The target was an Activator of Hsp90 ATPase homologue 1/2-like C-terminal domain-containing protein from the Terrabacteria group.

Target sequence (residues cited without a prefix): MPTGLTQDAGWEIGVSRTIHRPPQAVWEFITGPEGVALWLGVEGPLPTEKGAPYRTAAGTGGEIRSFRPGDRVRLTHGTSTVQVTVTPGSSEDRAVLRFHQERLASAEEREERRTHWKGVLDRVVAELA

Starting antibody Fv (heavy chain H: and light chain L:, each numbered sequentially): VH: QVQLQESGPGLVKPSETLSLTCTVSGFSINSFTMHWVRQAPGKGLEWLGVIYTPENIFYNTPFTSRLTISVDTSKNQFSLKLSSVTAADTAVYYCARIASMAFYHWGQGTLVTVSS VL: EIVLTQSPDFQSVTPKEKVTITCRASQSVYWGLHWYQQKPDQSPKLLIKHISTLVSGIPSRFSGSGSGTDFTLTINSLEAEDAATYYCQQSYIGKMTFGQGTKLEIK

Here is the predicted structure of the unmutated complex.
Amino acid sequence: MPTGLTQDAGWEIGVSRTIHRPPQAVWEFITGPEGVALWLGVEGPLPTEKGAPYRTAAGTGGEIRSFRPGDRVRLTHGTSTVQVTVTPGSSEDRAVLRFHQERLASAEEREERRTHWKGVLDRVVAELA
Amino acid sequence: QVQLQESGPGLVKPSETLSLTCTVSGFSINSFTMHWVRQAPGKGLEWLGVIYTPENIFYNTPFTSRLTISVDTSKNQFSLKLSSVTAADTAVYYCARIASMAFYHWGQGTLVTVSS
Amino acid sequence: EIVLTQSPDFQSVTPKEKVTITCRASQSVYWGLHWYQQKPDQSPKLLIKHISTLVSGIPSRFSGSGSGTDFTLTINSLEAEDAATYYCQQSYIGKMTFGQGTKLEIK
Repeated sequence: MPTGLTQDAGWEIGVSRTIHRPPQAVWEFITGPEGVALWLGVEGPLPTEKGAPYRTAAGTGGEIRSFRPGDRVRLTHGTSTVQVTVTPGSSEDRAVLRFHQERLASAEEREERRTHWKGVLDRVVAELA
Repeated sequence: QVQLQESGPGLVKPSETLSLTCTVSGFSINSFTMHWVRQAPGKGLEWLGVIYTPENIFYNTPFTSRLTISVDTSKNQFSLKLSSVTAADTAVYYCARIASMAFYHWGQGTLVTVSS
Repeated sequence: EIVLTQSPDFQSVTPKEKVTITCRASQSVYWGLHWYQQKPDQSPKLLIKHISTLVSGIPSRFSGSGSGTDFTLTINSLEAEDAATYYCQQSYIGKMTFGQGTKLEIK
């Protein structure tokens, strides 16, 4: 069975990084207008209500599937689904930031998304430094 | 270590396309957010646009129809094309790298003059 | 779009005096307000990030303050080398903007 294929989610990928900031600080950045422009390409704040639509500056559309403050947000992105989570790290001044994307069409797309999300994580680390 | 260097023609004729390249060293362009900023002679700083990722590109509103920003990760290069230029586009053009949401690193700038 | 309006546009000041430059945003920018110095024929240099955090290597005579929409850059005991143009910049939204600049001249 190829890595990243599941029966319910199609092809999927998750990448994560430990950020040297408290979980609340990472969450506030990732859900704030600056962070959302960086990782999602949306101008302005992300909606938080289930079913609320959004559109990226590039024209990709989606809607919020769930929003748990301080914890995670899940949204559709075109034909895929993206989930962003922030969990505590090994100490009060550490957090784990994870991007997960599912319902990808192929192993090739999965690998391209891995590269994409790793680049996003690199930029978030630089922004929160 | 970190270096940003703008290059391109110093003189561009009206109605043509201005093309600039920022070559970076000391870091991977894939890992940092890059911006273009310009400054007309004797005037203030004007933000042009940003590329956060190849998918997440933002342009300053007056430039959305004329400006294209792109990256070539294999060459560690960040590029700008501005079409249909006029004398109002005469400026020093800077590439800049952001960290902590502020511009820590700037190129030295390159003057582009739009003149017949 | 967030407009940043600086005051004054120009100020002639005496060395060793205290100088203040203000920046007013058209809407709240929270912590996303930064200050730069630009000397003639040079690239801008970051002085202060996030309203009040002094960047490493910048002299302690520079300080920043403010909140919401109103921000101030302060230079205590001005030195001749501080003659330059100063800009505020917001990073609260992805379409960043700069103030129009404040030119500081030493007399």

All structures and binding changes were computed rather than measured, reflecting a model's assessment of each variant's interface.

## Round 1: L:G94P

L:G94P replaced a CDR-L3 glycine that only grazed the target's Ala37. In the predictions, the mutation rendered the binder stickier toward the target, and the variant became the incumbent, the design on which further mutations were made. L:Pro94 rested against Pro33 and Ala37. Its ring probably supplied nonpolar surface to this helix while stiffening the binder's loop.

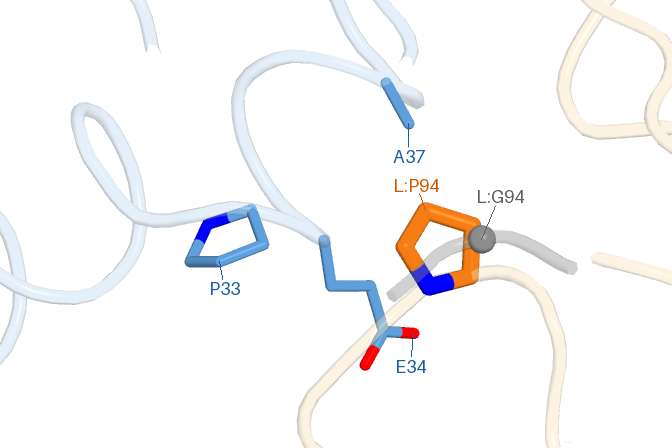
L:G94P is shown with Pro33, Glu34 and Ala37, with the old residue gray, the new one orange and the target's residues blue. The close-ups each come from a single predicted structure, whose polar contacts are dashed; a bond that most other predictions lack is treated as absent in the text.

## Round 2: H:E55T

H:E55T removed a CDR-H2 glutamate that formed a salt bridge with Arg113 but lay near the like-charged Glu112. When threonine was introduced, predicted affinity fell, and the incumbent stood. The variant could not be placed reliably on the target. The salt bridge may have been worth more than relief from the neighbouring repulsion.

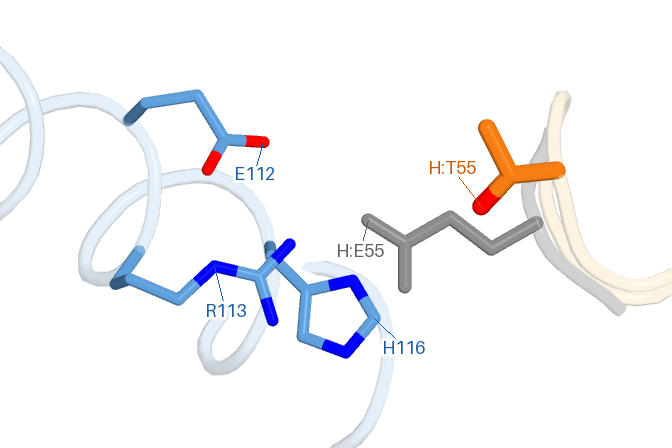
H:E55T is shown with Glu112, Arg113 and His116.

## Round 3: H:Y52W

H:Y52W enlarged a CDR-H2 tyrosine that lay against Glu34, Ala37 and Leu38 and hydrogen-bonded to Arg123 through its backbone. Relative to the incumbent, the variant was predicted to bind far worse and was set aside. No dependable binding geometry emerged, possibly because the indole did not fit the tyrosine's space.

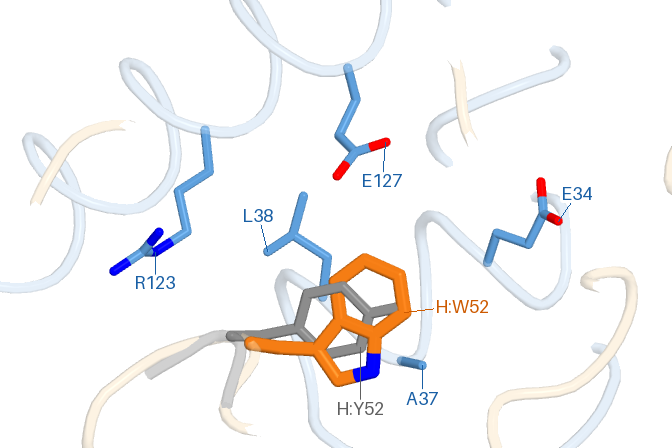
H:Y52W is shown with Glu34, Ala37, Leu38, Arg123 and Glu127.

## Round 4: H:I98S

H:I98S exchanged a CDR-H3 isoleucine, which pressed against Glu127, for a small polar residue. Computed affinity after the mutation was greatly improved, and it was carried forward. H:Ser98 hydrogen-bonded to Glu127, as now did H:Thr33 and the backbone of H:Ser100, while the H:Phe32 backbone gained a bond to Arg123. Replacing hydrocarbon with a hydroxyl probably gave the carboxylate more suitable surroundings and let the neighbouring loops settle closer.

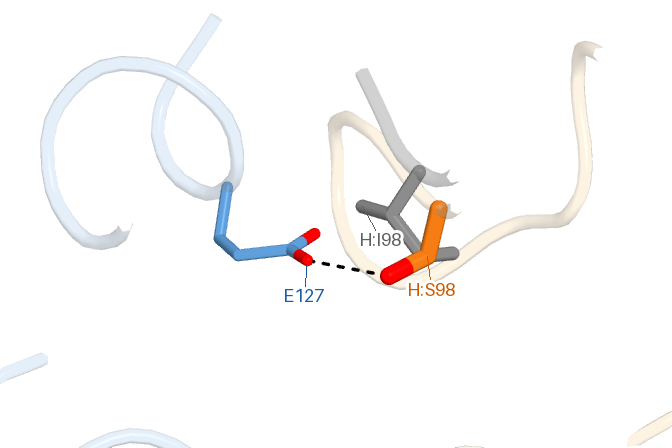
H:I98S is shown with Glu127.

## Round 5: H:I57V/H:A99H

H:I57V/H:A99H altered two marginal contacts, those of H:Ile57 in CDR-H2 with Ala57 and of H:Ala99 in CDR-H3 with Ala126 and Glu127. Against the incumbent, the pair lost on predicted binding and was dropped. H:Val57 remained marginal, whereas H:His99 bonded to the Ala126 backbone and leaned on Glu127. Meanwhile, H:Ser31 lost its hold on Asp122, and H:Thr33 its bond to Glu127. The bulky histidine may have displaced CDR-H1, although the two mutations were not separated.

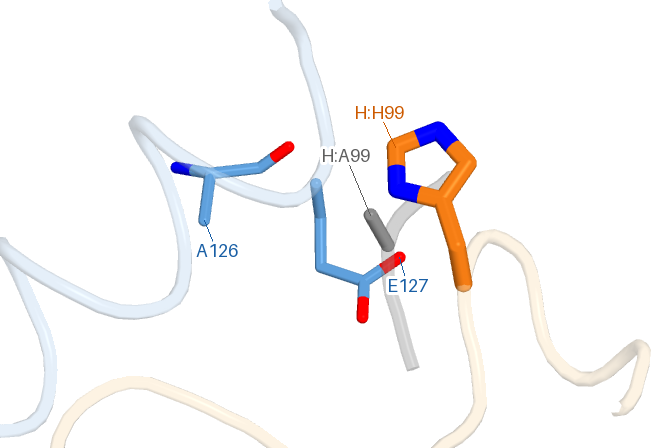
H:A99H is shown with Ala126 and Glu127.

## Round 6: H:N56Y

H:N56Y replaced a CDR-H2 asparagine that hydrogen-bonded to the Leu38 backbone and sat against Gly41. For this variant, modelled affinity declined sharply, leaving the incumbent in place. The model found no convincing arrangement of the complex. A compact amide can approach the main chain at a helix end, where an aromatic ring was probably too large.

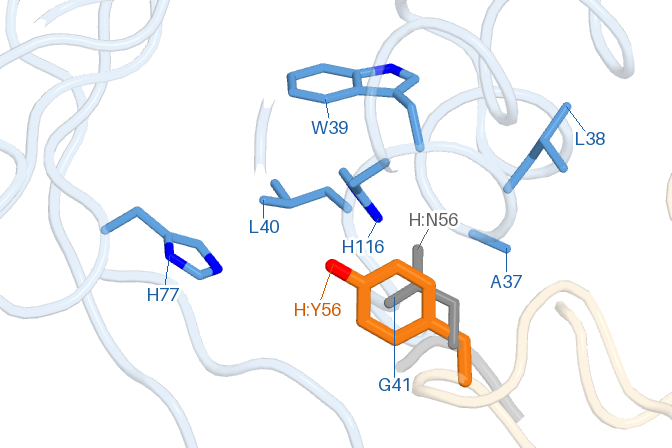
H:N56Y is shown with Ala37 through Gly41, His77 and His116.

## Round 7: H:I29D

H:I29D put a charge in place of a CDR-H1 isoleucine that only brushed Arg123. In the model, it rendered the binder much less sticky and was discarded. H:Asp29 made no consistent target contact, and the contacts of H:Ser31 with Asp122, H:Phe32 with Ala126 and H:Thr53 with His116 were weakened or lost. The isoleucine probably served as a hydrophobic anchor for the loop's shape.

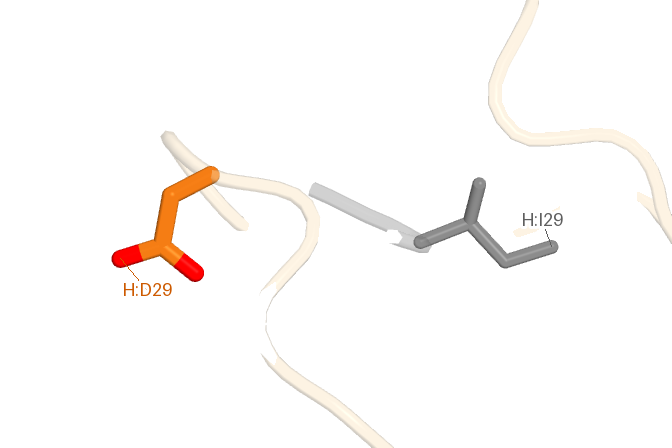
H:I29D is shown with the old binder laid onto the new pose and no target residue near enough to draw.

## Round 8: H:N30V/H:S31R

H:N30V/H:S31R changed adjacent CDR-H1 residues. The H:Asn30 backbone had bonded to Arg123, while H:Ser31 had touched and hydrogen-bonded to Asp122. Relative to the incumbent, the pair was expected to bind far worse and was not kept. H:Val30 preserved the backbone bond and H:Arg31 formed a salt bridge with Asp122, so the contacts did not readily explain the loss.

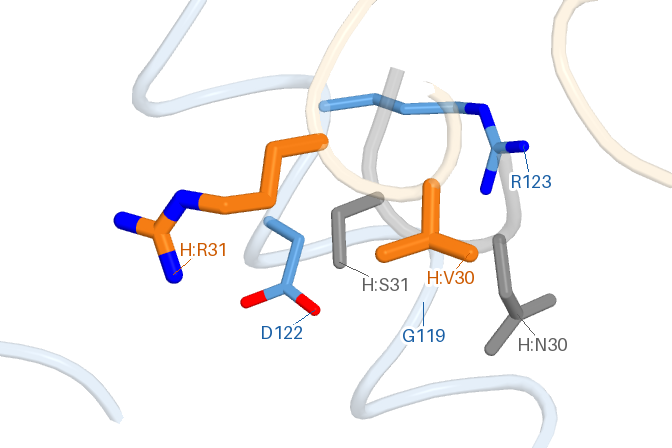
H:N30V/H:S31R is shown with Gly119, Asp122 and Arg123.

## Round 9: H:Y52F

H:Y52F removed only the hydroxyl from H:Tyr52, which contacted Ala37 and Leu38 and bonded through its backbone to Arg123. Predicted affinity afterwards was greatly reduced, so tyrosine stayed. H:Phe52 retained those contacts, although H:Thr53 parted from Arg123's helical neighbour His116, a small change for so large a loss. Together with the tryptophan result, this suggested that both the size and the hydroxyl of tyrosine mattered.

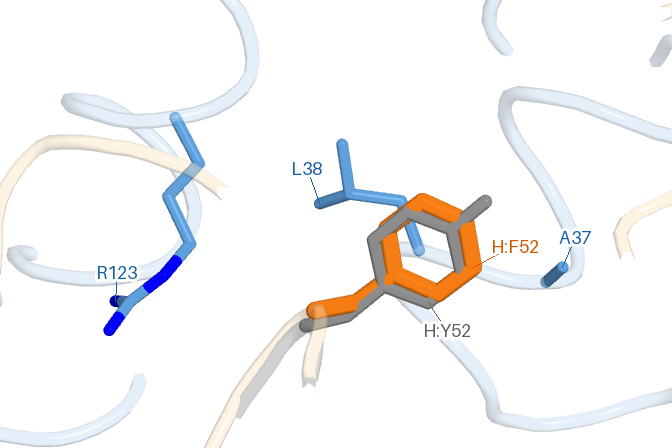
H:Y52F is shown with Ala37, Leu38 and Arg123.

## Round 10: L:Y92R/L:K95S

L:Y92R/L:K95S replaced a CDR-L3 tyrosine lying against Pro33 and a lysine that lay along Glu43 and formed a salt bridge with it. Against the incumbent, the pair lost heavily on computed binding and was rejected. L:Arg92 merely skimmed Glu34, and L:Ser95 had no lasting partner. Losing the ring contact, the charge pair or both could have been responsible.

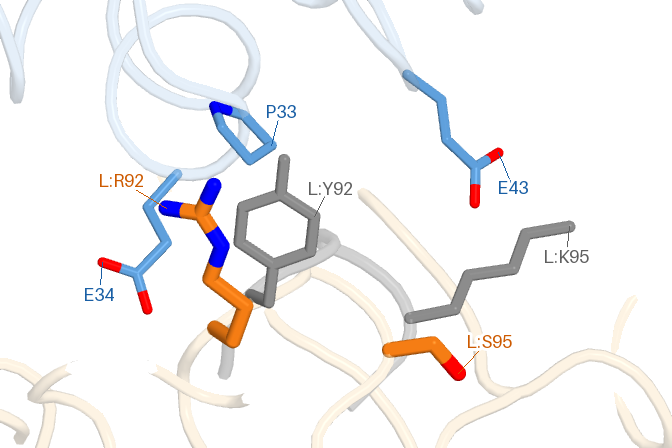
L:Y92R/L:K95S is shown with Pro33, Glu34 and Glu43.

## Round 11: H:N30S

H:N30S shortened the CDR-H1 asparagine whose backbone bonded to Arg123. The variant roughly tied with the incumbent on predicted binding, and asparagine was retained. H:Ser30 made the same bond, consistent with a main-chain interaction that either small polar residue could support.

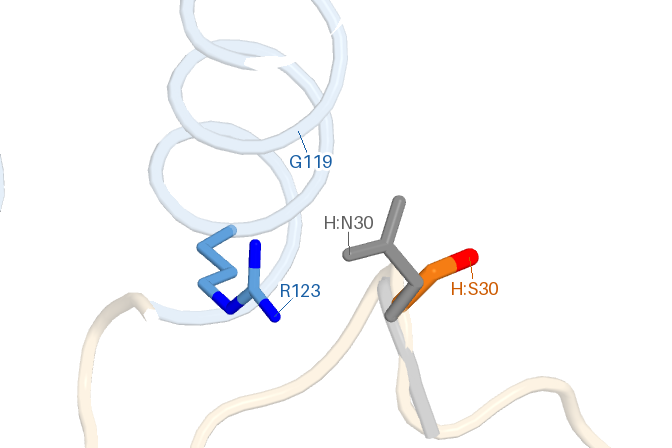
H:N30S is shown with Gly119 and Arg123.

## Round 12: L:P94G

L:P94G restored glycine where the CDR-L3 proline rested on Ala37. For this variant, predicted affinity declined steeply, and proline was kept. L:Gly94 scarcely reached Ala37. The reversal agreed with round 1, pointing again to the ring's packing, its rigidity or both.

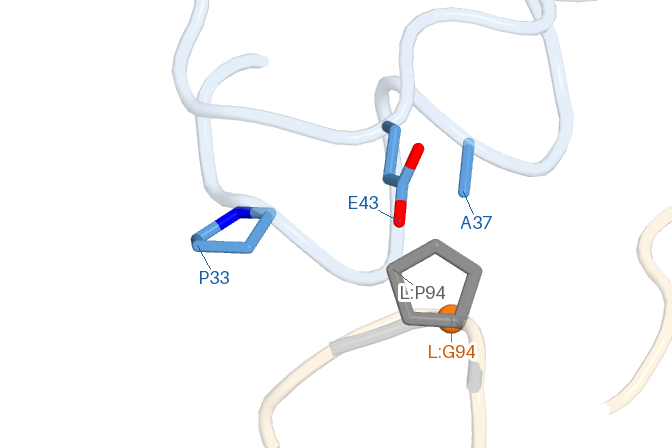
L:P94G is shown with Pro33, Ala37 and Glu43.

## Round 13: H:N56Y/H:M101N

H:N56Y/H:M101N replaced the asparagine contacting Gly41 and the Leu38 backbone, together with a CDR-H3 methionine. H:Met101 had nestled against Phe29, Glu34 and Glu127, its backbone bonding to the last. The pair rendered the modelled binder far less sticky and was dropped. No trustworthy complex was obtained. Because H:N56Y alone had already caused a large loss, the effect of H:M101N could not be judged.

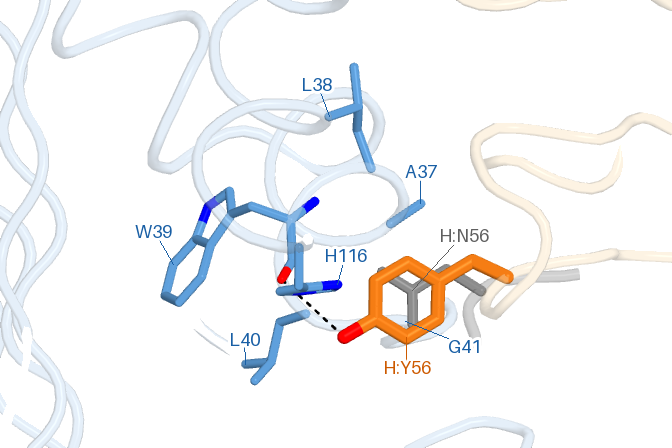
H:N56Y is shown with Ala37 through Gly41 and His116.

## Round 14: H:E55R

H:E55R reversed the charge of the glutamate paired with Arg113 and close to Glu112. When arginine was introduced, computed affinity fell sharply, and the incumbent remained. The binder's placement became uncertain. Although arginine might have paired with Glu112, this result and the threonine result both suggested that complementing Arg113 mattered more.

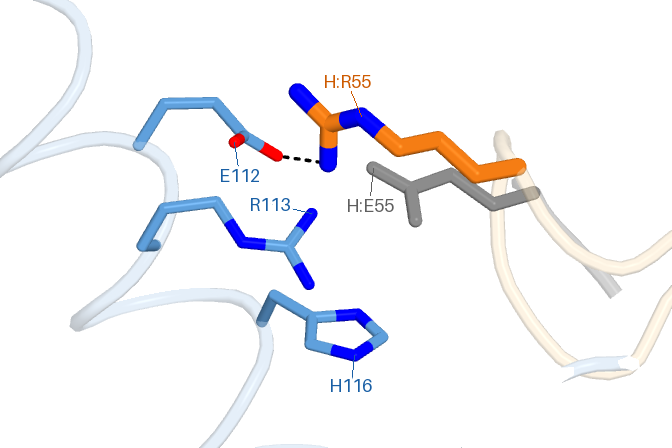
H:E55R is shown with Glu112, Arg113 and His116.

## Round 15: H:A99K

H:A99K put a long, charged side chain where alanine lightly touched Ala126 and Glu127. Relative to the incumbent, the variant was predicted to bind far worse and was discarded. H:Lys99 bonded to the Ala129 backbone, but H:Ser31 separated from Asp122 and H:Thr33 lost its bond to Glu127. The same losses had accompanied histidine, suggesting that large polar residues here gained contacts at the expense of CDR-H1.

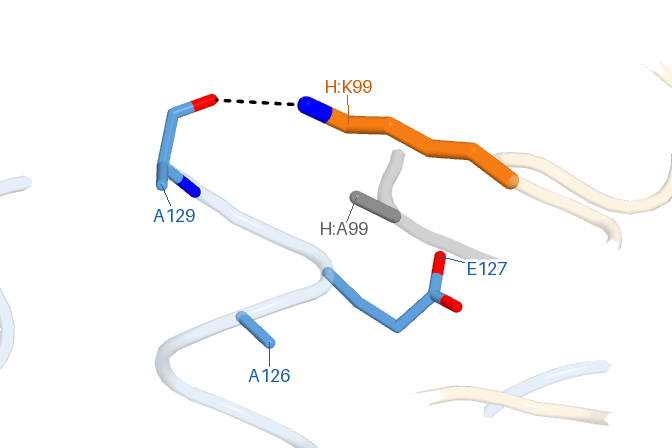
H:A99K is shown with Ala126, Glu127 and Ala129.

## Round 16: H:Y52D/L:K95N

H:Y52D/L:K95N replaced the tyrosine contacting Ala37, Leu38 and Arg123 and the lysine paired with Glu43. Modelled affinity after these mutations was greatly reduced, and neither was kept. The prediction did not settle on a binding mode. A carboxylate beside a nonpolar patch and a missing salt bridge were both plausible causes, but their shares were unknown.

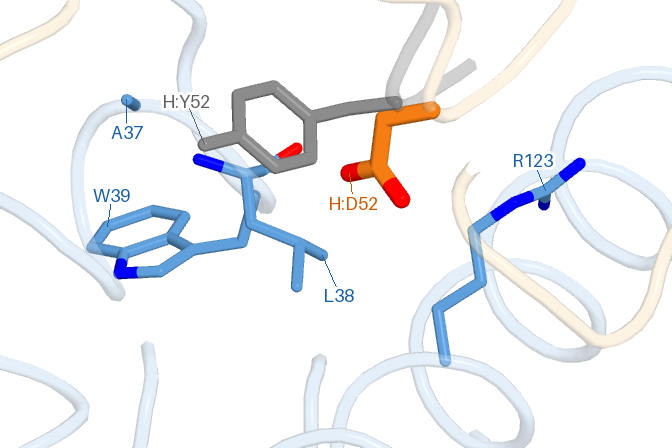
H:Y52D is shown with Ala37, Leu38, Trp39 and Arg123, with the variant laid onto the earlier design's pose.

## Round 17: H:A99V/L:W31N

H:A99V/L:W31N modestly enlarged the alanine bordering Ala126 and Glu127 and replaced a CDR-L1 tryptophan that had no persistent target contact. Against the incumbent, the pair won on predicted binding, and both mutations were adopted. H:Val99 lightly touched Ala126, Glu127 and Ala129, L:Asn31 likewise lacked a stable partner, and H:Thr53 gained contact with Arg123. Valine may have fitted without disturbing CDR-H1, or removing tryptophan may have helped indirectly, but neither mutation was tested alone.

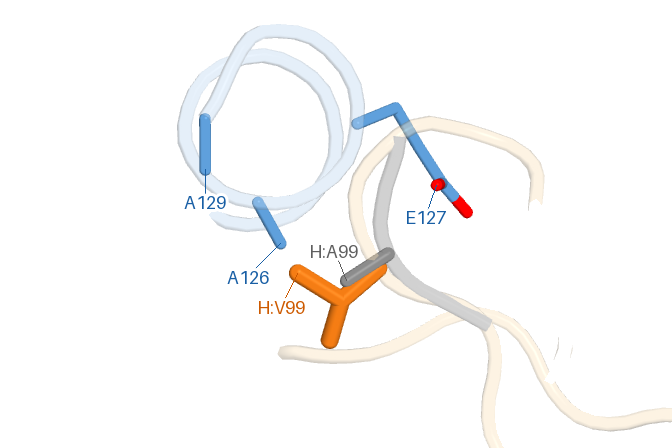
H:A99V is shown with Ala126, Glu127 and Ala129.

## The resulting design and the target's preferences

The best design of the series carried H:I98S/H:A99V/L:W31N/L:G94P. It was predicted to bind far better than the starting Fv, and its interface was modelled with confidence.

Final sequence: VH: QVQLQESGPGLVKPSETLSLTCTVSGFSINSFTMHWVRQAPGKGLEWLGVIYTPENIFYNTPFTSRLTISVDTSKNQFSLKLSSVTAADTAVYYCARSVSMAFYHWGQGTLVTVSS VL: EIVLTQSPDFQSVTPKEKVTITCRASQSVYNGLHWYQQKPDQSPKLLIKHISTLVSGIPSRFSGSGSGTDFTLTINSLEAEDAATYYCQQSYIPKMTFGQGTKLEIK

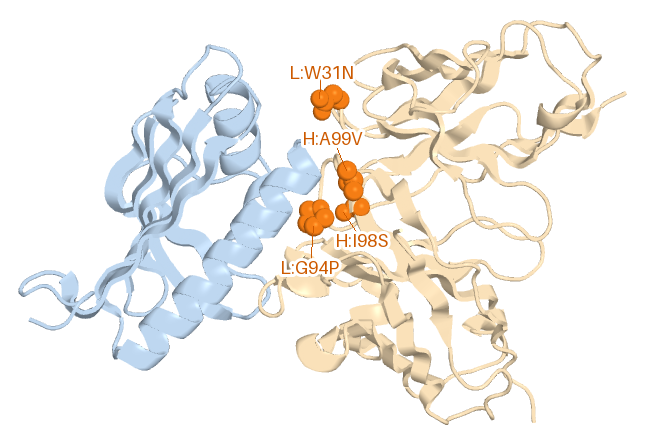
The final complex is shown with the target pale blue, the binder pale orange and the side chains that differ from the start as orange spheres.

Along the target helix bearing Asp122, Arg123 and Glu127, the predictions favored small polar side chains and backbone hydrogen bonds. H:Ser98 and H:Thr33 engaged Glu127, H:Ser31 engaged Asp122, and the CDR-H1 backbone held Arg123, apparently supported by the hydrophobic H:Ile29. Position H:30 accepted asparagine or serine, while H:99 fared best in designs with a compact nonpolar residue.

Across the surface from Pro33 to Glu43, the favored designs had tyrosine specifically at H:52, a compact amide at H:56 and proline at L:94. They also retained the packing of H:Phe58, H:Met101 and L:Tyr92, although the first was never varied and the others were changed only in pairs. Charge complementarity came from H:Glu55 facing Arg113 and, on less direct evidence, L:Lys95 facing Glu43.

The predictions disfavored aspartate at H:29, loss of the negative charge at H:55, a bulky ring at H:56, isoleucine at H:98, large polar residues at H:99 and glycine at L:94. A new hydrogen bond or salt bridge was not sufficient in itself, and the designs predicted to bind best added contacts while preserving the surrounding network.